Nanobody mutants against YALI0E21219p

The target is YALI0E21219p, with the sequence: MAKVSCDVSSSRRKSRKAHFSASSAERRILMSAPLSKELREKYKIRSLPIRKDDTVTVARGAYKGREGKVSQVYRLKFSVQVNSVSKDKASGAAVPVNFNASKLLITSLNLDADRKALIKRKSGVDCE

The starting nanobody, numbered sequentially like the target rather than by an antibody scheme, is: DVQLVESGGGLVQPGGSLRLSCAASGRTSDADTTGWFRQAPGKAREFVVAILGGGHINDAVSLEGRFTISRDNAKNTVYLQINSLRPEDTAVYYCASVQPYDDDDGYSSVGPLYWGQGTLVTVSS

Co-folded model of the target and the binder:
């Protein structure tokens, strides 16, 4: 006879979260944003993990069309803040707007050595 | 709160194909990123493929395009099609989904990443 317990559901959900913490690398991959058509054609890559100092355009939502540089990437919160995009609090102070990376479109890449190596691994294209 | 349930795993022969499903329930959005990871016995969990909001795809180069992801927003389900199965594809396959963070709710100490329980794929003769 199968035993049924009333207190199982809360434990299962907490155990599931505790069972599977994501590594820094896994979180970074899940914080990918699509590249613009021009960048996709140039680098033969559809998306990349978003980074500080990439230039992005907001592709969806209330701020669609706004452009700016990525100012902060919060990997634990899966949120991205963009220079020049903020909202006003009731007090009148401006606060940053948090975006899901998938709502952003990368229009210019911050190309350092690590980024160039990533592009070469994914597509074989040299950035030289 | 999001719940993810994988299904479709099983025993298959080398060269076969299998389709896994990841059904999502709860607070879901078409902007969510959903990805598949796998963990073979005794190995670290590795990235397979992800579908971003808007339908863009990010896949692992080492898997040679044998893994195809798709999303059915009407069913809140993401599918992983695995073709040309090899014994080294034997693993537990997990889906993971990223939900936008909400600073106002006070749950910031736990990241907005949810995992399914996994589904076992065994490839053997």
């Amino acid at each position: 006879m199968a035993k049924v317990s009333c207190d199982v559901s809360s434990s299962r959900r907490k155990s599931r979260k505790a069972h599977f913490s994501a590594s820094s690398a896994e979180r970074r991959i899940l914080m990918s944003a699509p590249l613009s058509k021009e960048l996709r054609e140039k680098y033969k890559i559809r998306s990349l993990p978003i980074r500080k100092d990439d230039t992005v355009t907001v592709a969806r939502g209330a701020y669609k069309g706004r452009e700016g540089k990525v100012s902060q990437v919060y990997r634990l919160k899966f949120s991205v803040q963009v220079n020049s995009v903020s909202k006003d609090k009731a007090s009148g102070a401006a606060v940053p707007v948090n975006f899901n990376a998938s709502k952003l479109l990368i229009t210019s890449l911050n190309l350092d050595a690590d980024r160039k190596a990533l592009i070469k691994r994914k597509s074989g294209v040299d950035c030289e | 709160d999001v719940q993810l349930v994988e299904s479709g795993g099983g025993l298959v022969q080398p060269g076969g194909s299998l389709r896994l499903s990841c059904a999502a329930s709860g607070r879901t959005s078409d902007a969510d990123t959903t990805g598949w990871f796998r963990q073979a016995p005794g190995k670290a969990r590795e990235f397979v493929v992800a579908i971003l909001g808007g339908g863009h795809i990010n896949d692992a180069v080492s898997l040679e395009g044998r893994f195809t992801i798709s999303r059915d927003n009407a069913k809140n389900t993401v599918y992983l099609q695995i073709n040309s199965l090899r014994p080294e594809d034997t693993a537990v396959y997990y889906c993971a989904s990223v939900q936008p963070y909400d600073d106002d709710d006070g749950y910031s100490s736990v990241g907005p990443l949810y995992w399914g329980q996994g589904t076992l794929v065994t490839v053997s003769s």

All structures and binding effects described here are computed predictions, and none is an experimental measurement.

The first mutant changes Asn58 to His in CDR2 of the binder, where the asparagine hydrogen-bonds to the target's Ser32 and Lys122. It is predicted to bind much more tightly and becomes the parent sequence, the best design so far, on which further mutations are made and judged. His58 packs against and hydrogen-bonds to target Ser32 and Ser47, while binder Asp103 gains a salt bridge to target Lys87 and a hydrogen bond to the backbone of target Asn98. The ring probably fills the site better while remaining polar, though the distant gains may also contribute.

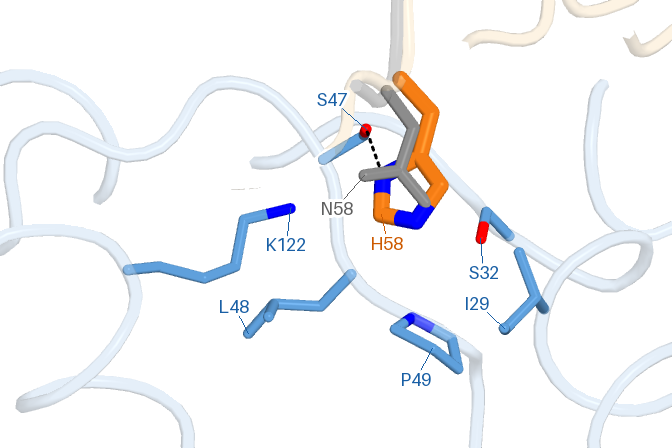
Asn58 to His near target Ser32, Ser47 and Lys122, with the old side chain in gray, the new one in orange and target residues in blue. These views use one predicted model apiece and draw its polar contacts as dashes; the description keeps to bonds found in a majority of the models.

Val110 to Thr alters a CDR3 residue that has no consistent contact with the target. The mutant ranks lower and is set aside. The binder shifts position, and Thr110 only grazes target Lys77. Since the two side chains are similar in shape, the added polarity may be responsible, but the contacts do not settle this.

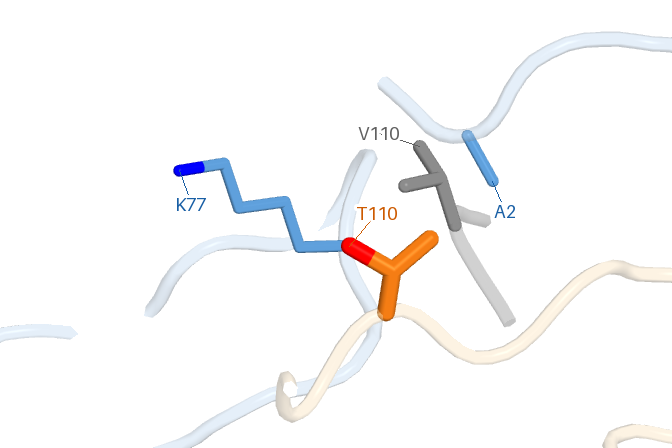
Val110 to Thr near target Ala2 and Lys77, with the old binder laid onto the new pose.

In CDR1, Thr33 lies in marginal contact with the target's Leu30 and Ser102. Changing Thr33 to Met is strongly disfavored by the calculation, and the parent sequence stays. No reliable bound arrangement emerges, possibly because the long methionine needs more room than this spot offers.

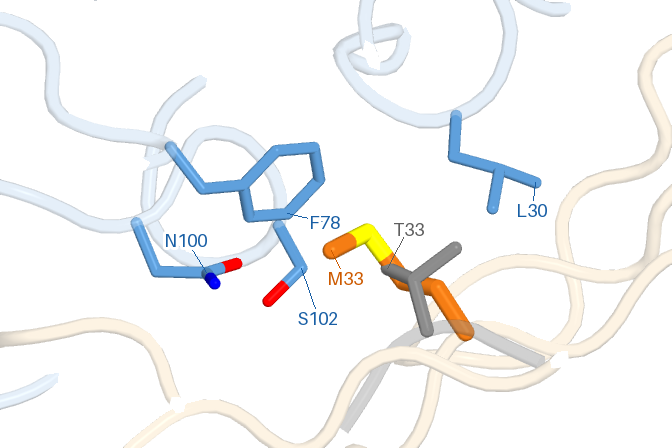
Thr33 to Met, with target Leu30, Phe78, Asn100 and Ser102.

Gly111 to Asp adds a charged side chain at a CDR3 position with no stable target contact. This mutation is expected to reduce affinity sharply and is dropped. The complex can no longer be modelled with confidence. No lost contact explains that, but the loop may need the small size or backbone freedom of glycine.

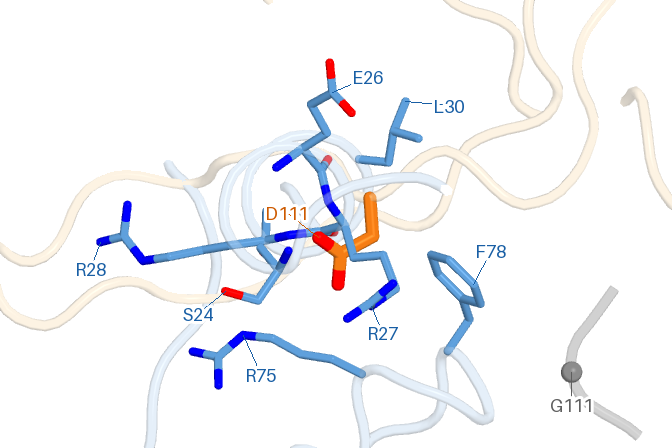
Gly111 to Asp, laid onto the earlier design's pose, near target Arg27, Leu30, Arg75 and Phe78.

The next mutation is Asp104 to Tyr, in CDR3. The aspartate packs against target Gly61 and Ala62, hydrogen-bonds to the Ala62 backbone and forms a salt bridge with target Lys103. The mutant is predicted to bind much more weakly and is not kept. Tyr104 merely brushes target Lys87 and Asn98, and neighboring binder Asp103 loses its packing on Asn98 and its hydrogen bond to that residue's backbone. A bulky neutral ring apparently cannot replace the charge pair and may displace the loop.

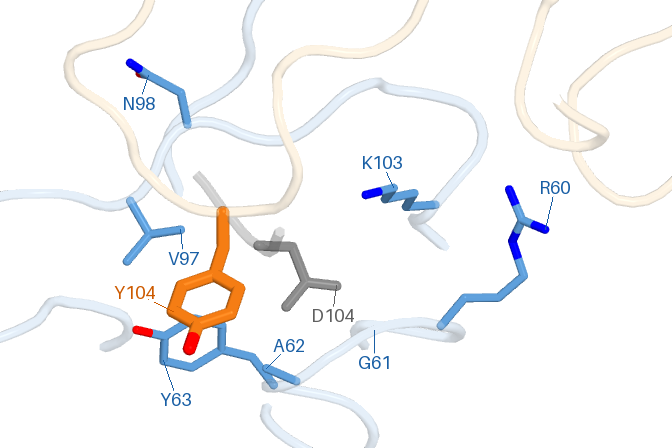
Asp104 to Tyr, with target Gly61, Ala62, Asn98 and Lys103.

Asp102 to Glu lengthens a CDR3 side chain that rests against target Asn100 and Lys103 and forms a salt bridge with the lysine. The calculation strongly disfavors it, so Asp102 remains. The mutant has no dependable pose despite keeping its charge, which suggests that the carboxylate must sit at a particular distance from the backbone.

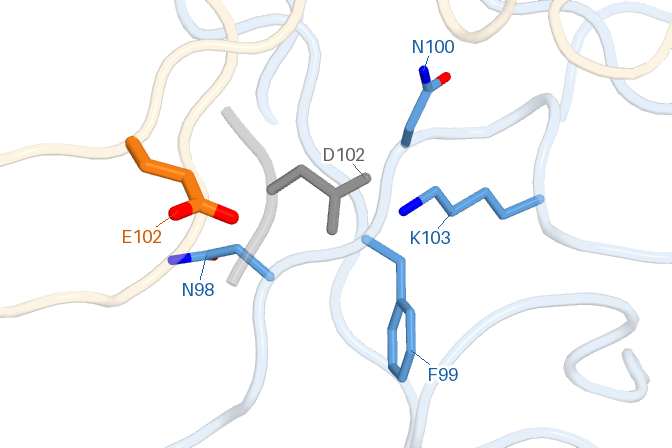
Asp102 to Glu, laid onto the earlier design's pose, near target Asn98, Asn100 and Lys103.

In CDR2, Asp59 forms a salt bridge with target Arg46 and hydrogen-bonds through its backbone to target Lys122. Asp59 to Tyr ranks lower than the parent sequence and is discarded. The backbone bond survives, but the salt bridge is gone and binder His58 loses its hydrogen bond to target Ser32. The arginine likely favors a negatively charged partner.

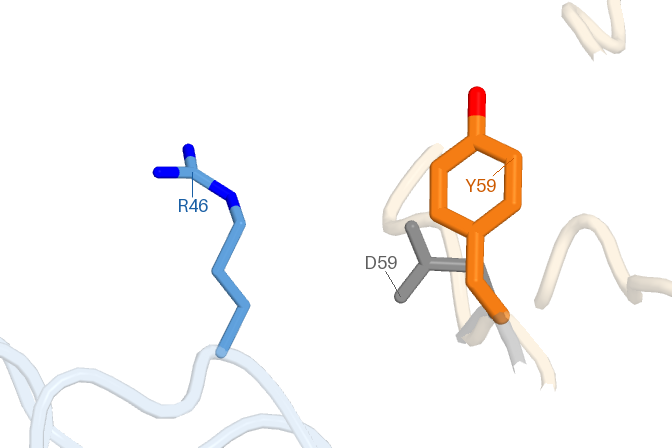
Asp59 to Tyr beside target Arg46.

Thr33 to Ile returns to the CDR1 residue that lightly touches target Leu30 and Ser102. The mutant is predicted to bind far more weakly, and threonine stays. As with methionine, no trustworthy pose is found. Isoleucine keeps the branching of threonine, but both replacements are larger and lack its hydroxyl, so either size or polarity could be the cause.

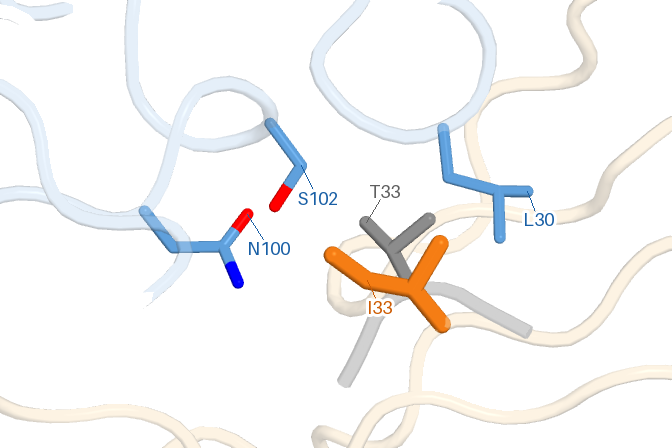
Thr33 to Ile, with target Leu30, Asn100 and Ser102.

His56 to Lys replaces a CDR2 ring that lies against the target's Pro34. A large reduction in affinity is expected, and the mutation is left behind. The binder cannot be placed with confidence. A flexible, positively charged chain is plausibly a poor substitute for a flat ring on proline, especially on a target rich in basic residues.

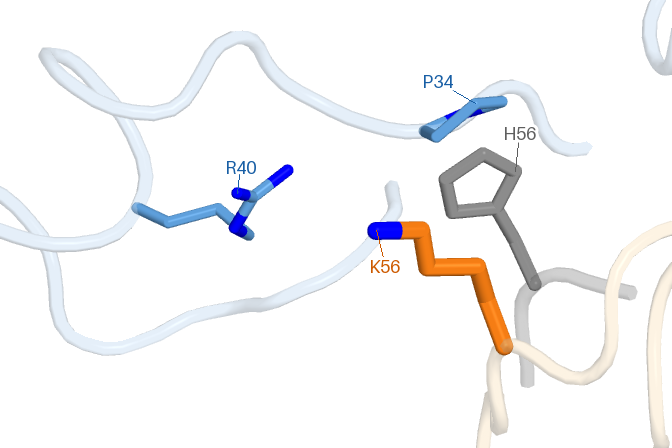
His56 to Lys, with target Pro34 and Arg40.

Asp103 in CDR3 forms a salt bridge with target Lys87, packs against target Asn98 and hydrogen-bonds to both the side chain and backbone of that asparagine. Asp103 to Tyr ranks far lower, leaving the parent sequence unchanged. The prediction yields no convincing complex, probably because tyrosine removes the charge and crowds a close polar network.

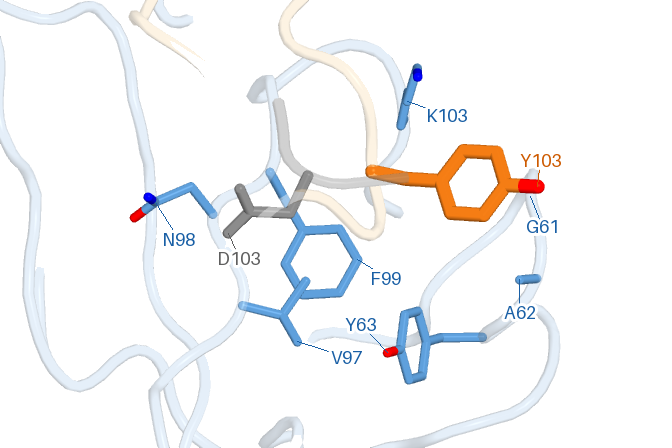
Asp103 to Tyr, with target Ala62, Tyr63, Asn98 and Lys103.

Pro112 to Leu changes a CDR3 residue without lasting target contact. The mutant is favored by the calculation and becomes the parent sequence. Leu112 makes no steady contact either, but the pose shifts. Binder Ser109 and Gly111 now form backbone-to-backbone hydrogen bonds with target Asn98 and Lys77, respectively, and binder Val110 packs against Lys77. Meanwhile, binder Asp102 stops packing on target Lys103, and binder Asp103 loses its Lys87 salt bridge and its bond to the Asn98 backbone. The benefit seems indirect: removing the rigid proline may let the loop settle differently against the target.

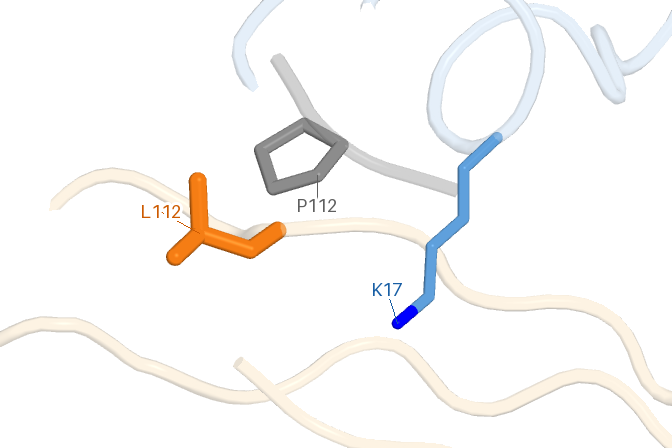
Pro112 to Leu, with target Lys17.

In this parent sequence, CDR3 residue Ser109 uses its backbone to hydrogen-bond with target Ser79 and the backbone of target Asn98. Ser109 to Asn is expected to reduce affinity and is not adopted. Asn109 keeps the bond to Ser79 but loses the one to Asn98, perhaps because the larger side chain holds the backbones apart.

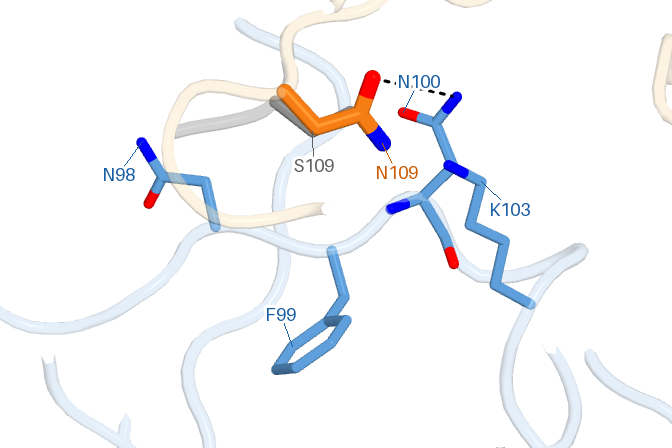
Ser109 to Asn, with target Asn98, Phe99, Asn100 and Lys103.

His58 to Gln revisits CDR2, where the histidine now packs against target Ser32 and Ser47 and hydrogen-bonds to Ser47. This mutant is predicted to bind more tightly and takes over as the parent sequence. Gln58 packs against target Ile29, Ser32 and Ser47 and hydrogen-bonds to Ser32, Lys122 and the Ser47 backbone. Binder Phe37 also gains contact with Ile29. Longer than asparagine and more flexible than histidine, glutamine appears able to combine the amide bonding of the first with the packing of the second.

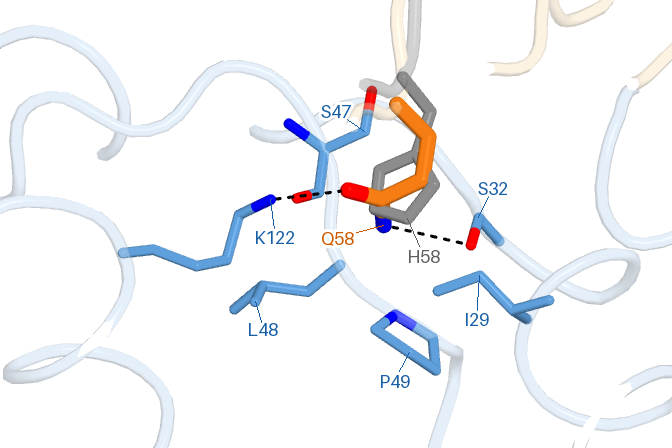
His58 to Gln, with target Ile29, Ser32, Ser47 and Lys122.

Val98 to Asp puts a charge at the base of CDR3, where the valine sits against the target's Leu30 and Phe78. The mutant ranks much lower, so valine is retained. No reliable pose remains, consistent with the cost of burying a carboxylate against nonpolar side chains.

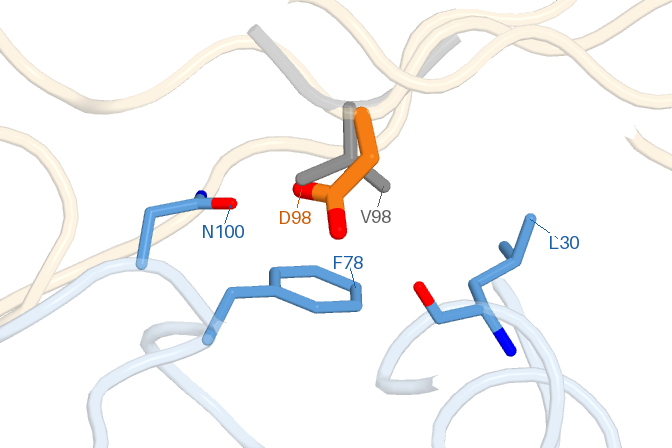
Val98 to Asp, laid onto the earlier design's pose, near target Leu30, Phe78 and Asn100.

Leu52 in CDR2 packs against target Ser32 and Ala33. Leu52 to Arg is expected to reduce affinity greatly and is not carried forward. Arg52 keeps only the Ser32 contact, and binder Thr33, Phe37 and Ile57 lose their packing on target Leu30, Ile29 and Arg46, respectively. The long, charged side chain probably fits poorly here and loosens the surrounding interface.

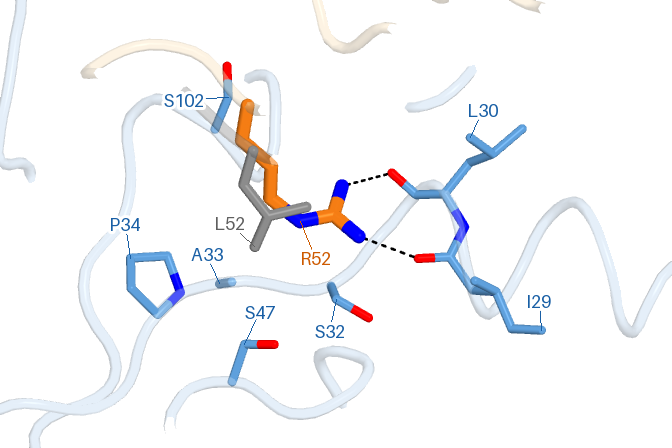
Leu52 to Arg, with target Ile29, Leu30, Ser32 and Ala33.

Ser108 to Thr adds a methyl group to a CDR3 residue that only skims target Asn98. Predicted binding is essentially unchanged, and the parent sequence keeps serine. Thr108 touches Asn98 just as lightly, while binder Thr33 loses its packing on target Leu30. This peripheral position seems to tolerate a small addition without gaining from it.

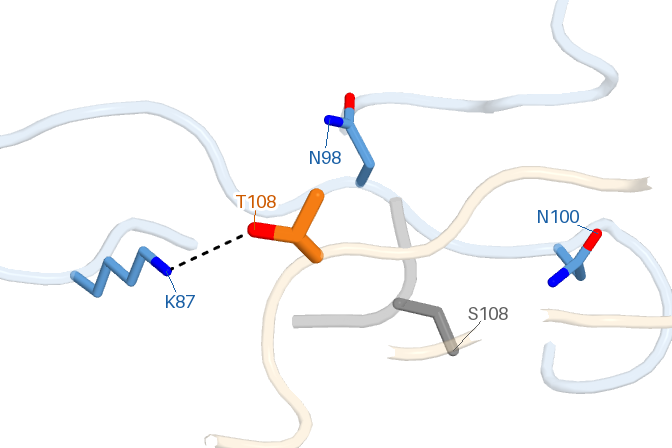
Ser108 to Thr, with target Lys87, Asn98 and Asn100.

Tyr107 to Lys replaces a CDR3 ring that lies against target Lys87. The mutant ranks about level with the parent sequence and is not taken up. Lys107 packs against target Ala62 and Tyr63 instead, and binder Ser109 trades its backbone bond to target Ser79 for a hydrogen bond to target Asn100. The gains and losses may roughly cancel.

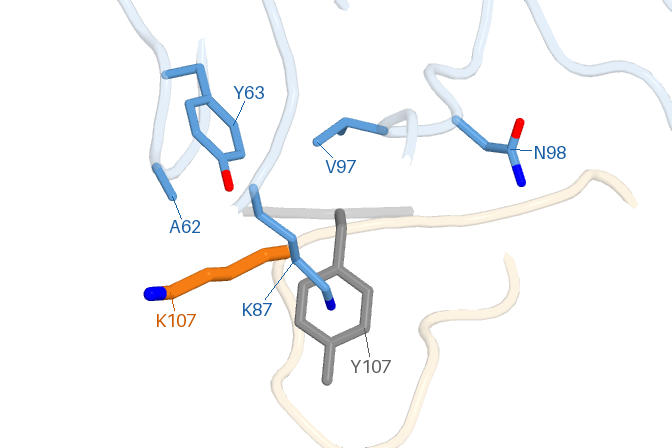
Tyr107 to Lys, with target Ala62, Tyr63 and Lys87.

The best design overall carries Asn58 to Gln, reached by way of histidine, and Pro112 to Leu. It is predicted to bind much more tightly than the starting nanobody, with a confidently modelled interface. Its sequence is: DVQLVESGGGLVQPGGSLRLSCAASGRTSDADTTGWFRQAPGKAREFVVAILGGGHIQDAVSLEGRFTISRDNAKNTVYLQINSLRPEDTAVYYCASVQPYDDDDGYSSVGLLYWGQGTLVTVSS

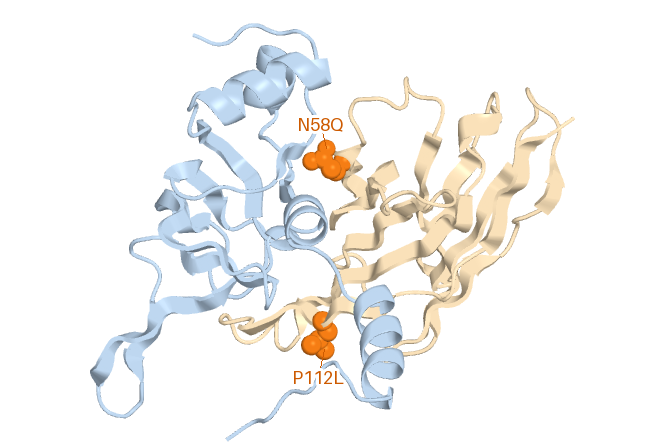
The final complex, with the target in pale blue, the binder in pale orange and the side chains that differ from the start as orange spheres.

The predictions favor nonpolar cover for the target's Ile29, Leu30 and Phe78, supplied by binder Phe37, Phe47, Val98 and Leu113. Binder Leu52 and His56 extend the packing to target Ala33 and Pro34. Beside them, position 58 does best with a polar side chain long enough to reach target Ser32, Ser47 and Lys122, and position 59 with an acid facing target Arg46. The unmutated framework also contributes, with Arg45 pairing with target Glu26 and Trp115 lying against target Phe20 and Ala22.

In CDR3, the calculations favor Ser109, Val110 and Gly111 as they stand, with leucine in place of proline at 112, which appears to let the loop backbone bond to target Lys77. Positions 107 and 108 accept the alternatives tried. Aspartates 102 to 104 each resist the substitution tried in the earlier pose, although they make no steady contacts in the final model. The changes to avoid, according to the predictions, are charge at binder positions 52, 56, 98 and 111, larger nonpolar residues at 33, and tyrosine in place of the aspartates at 59, 103 and 104.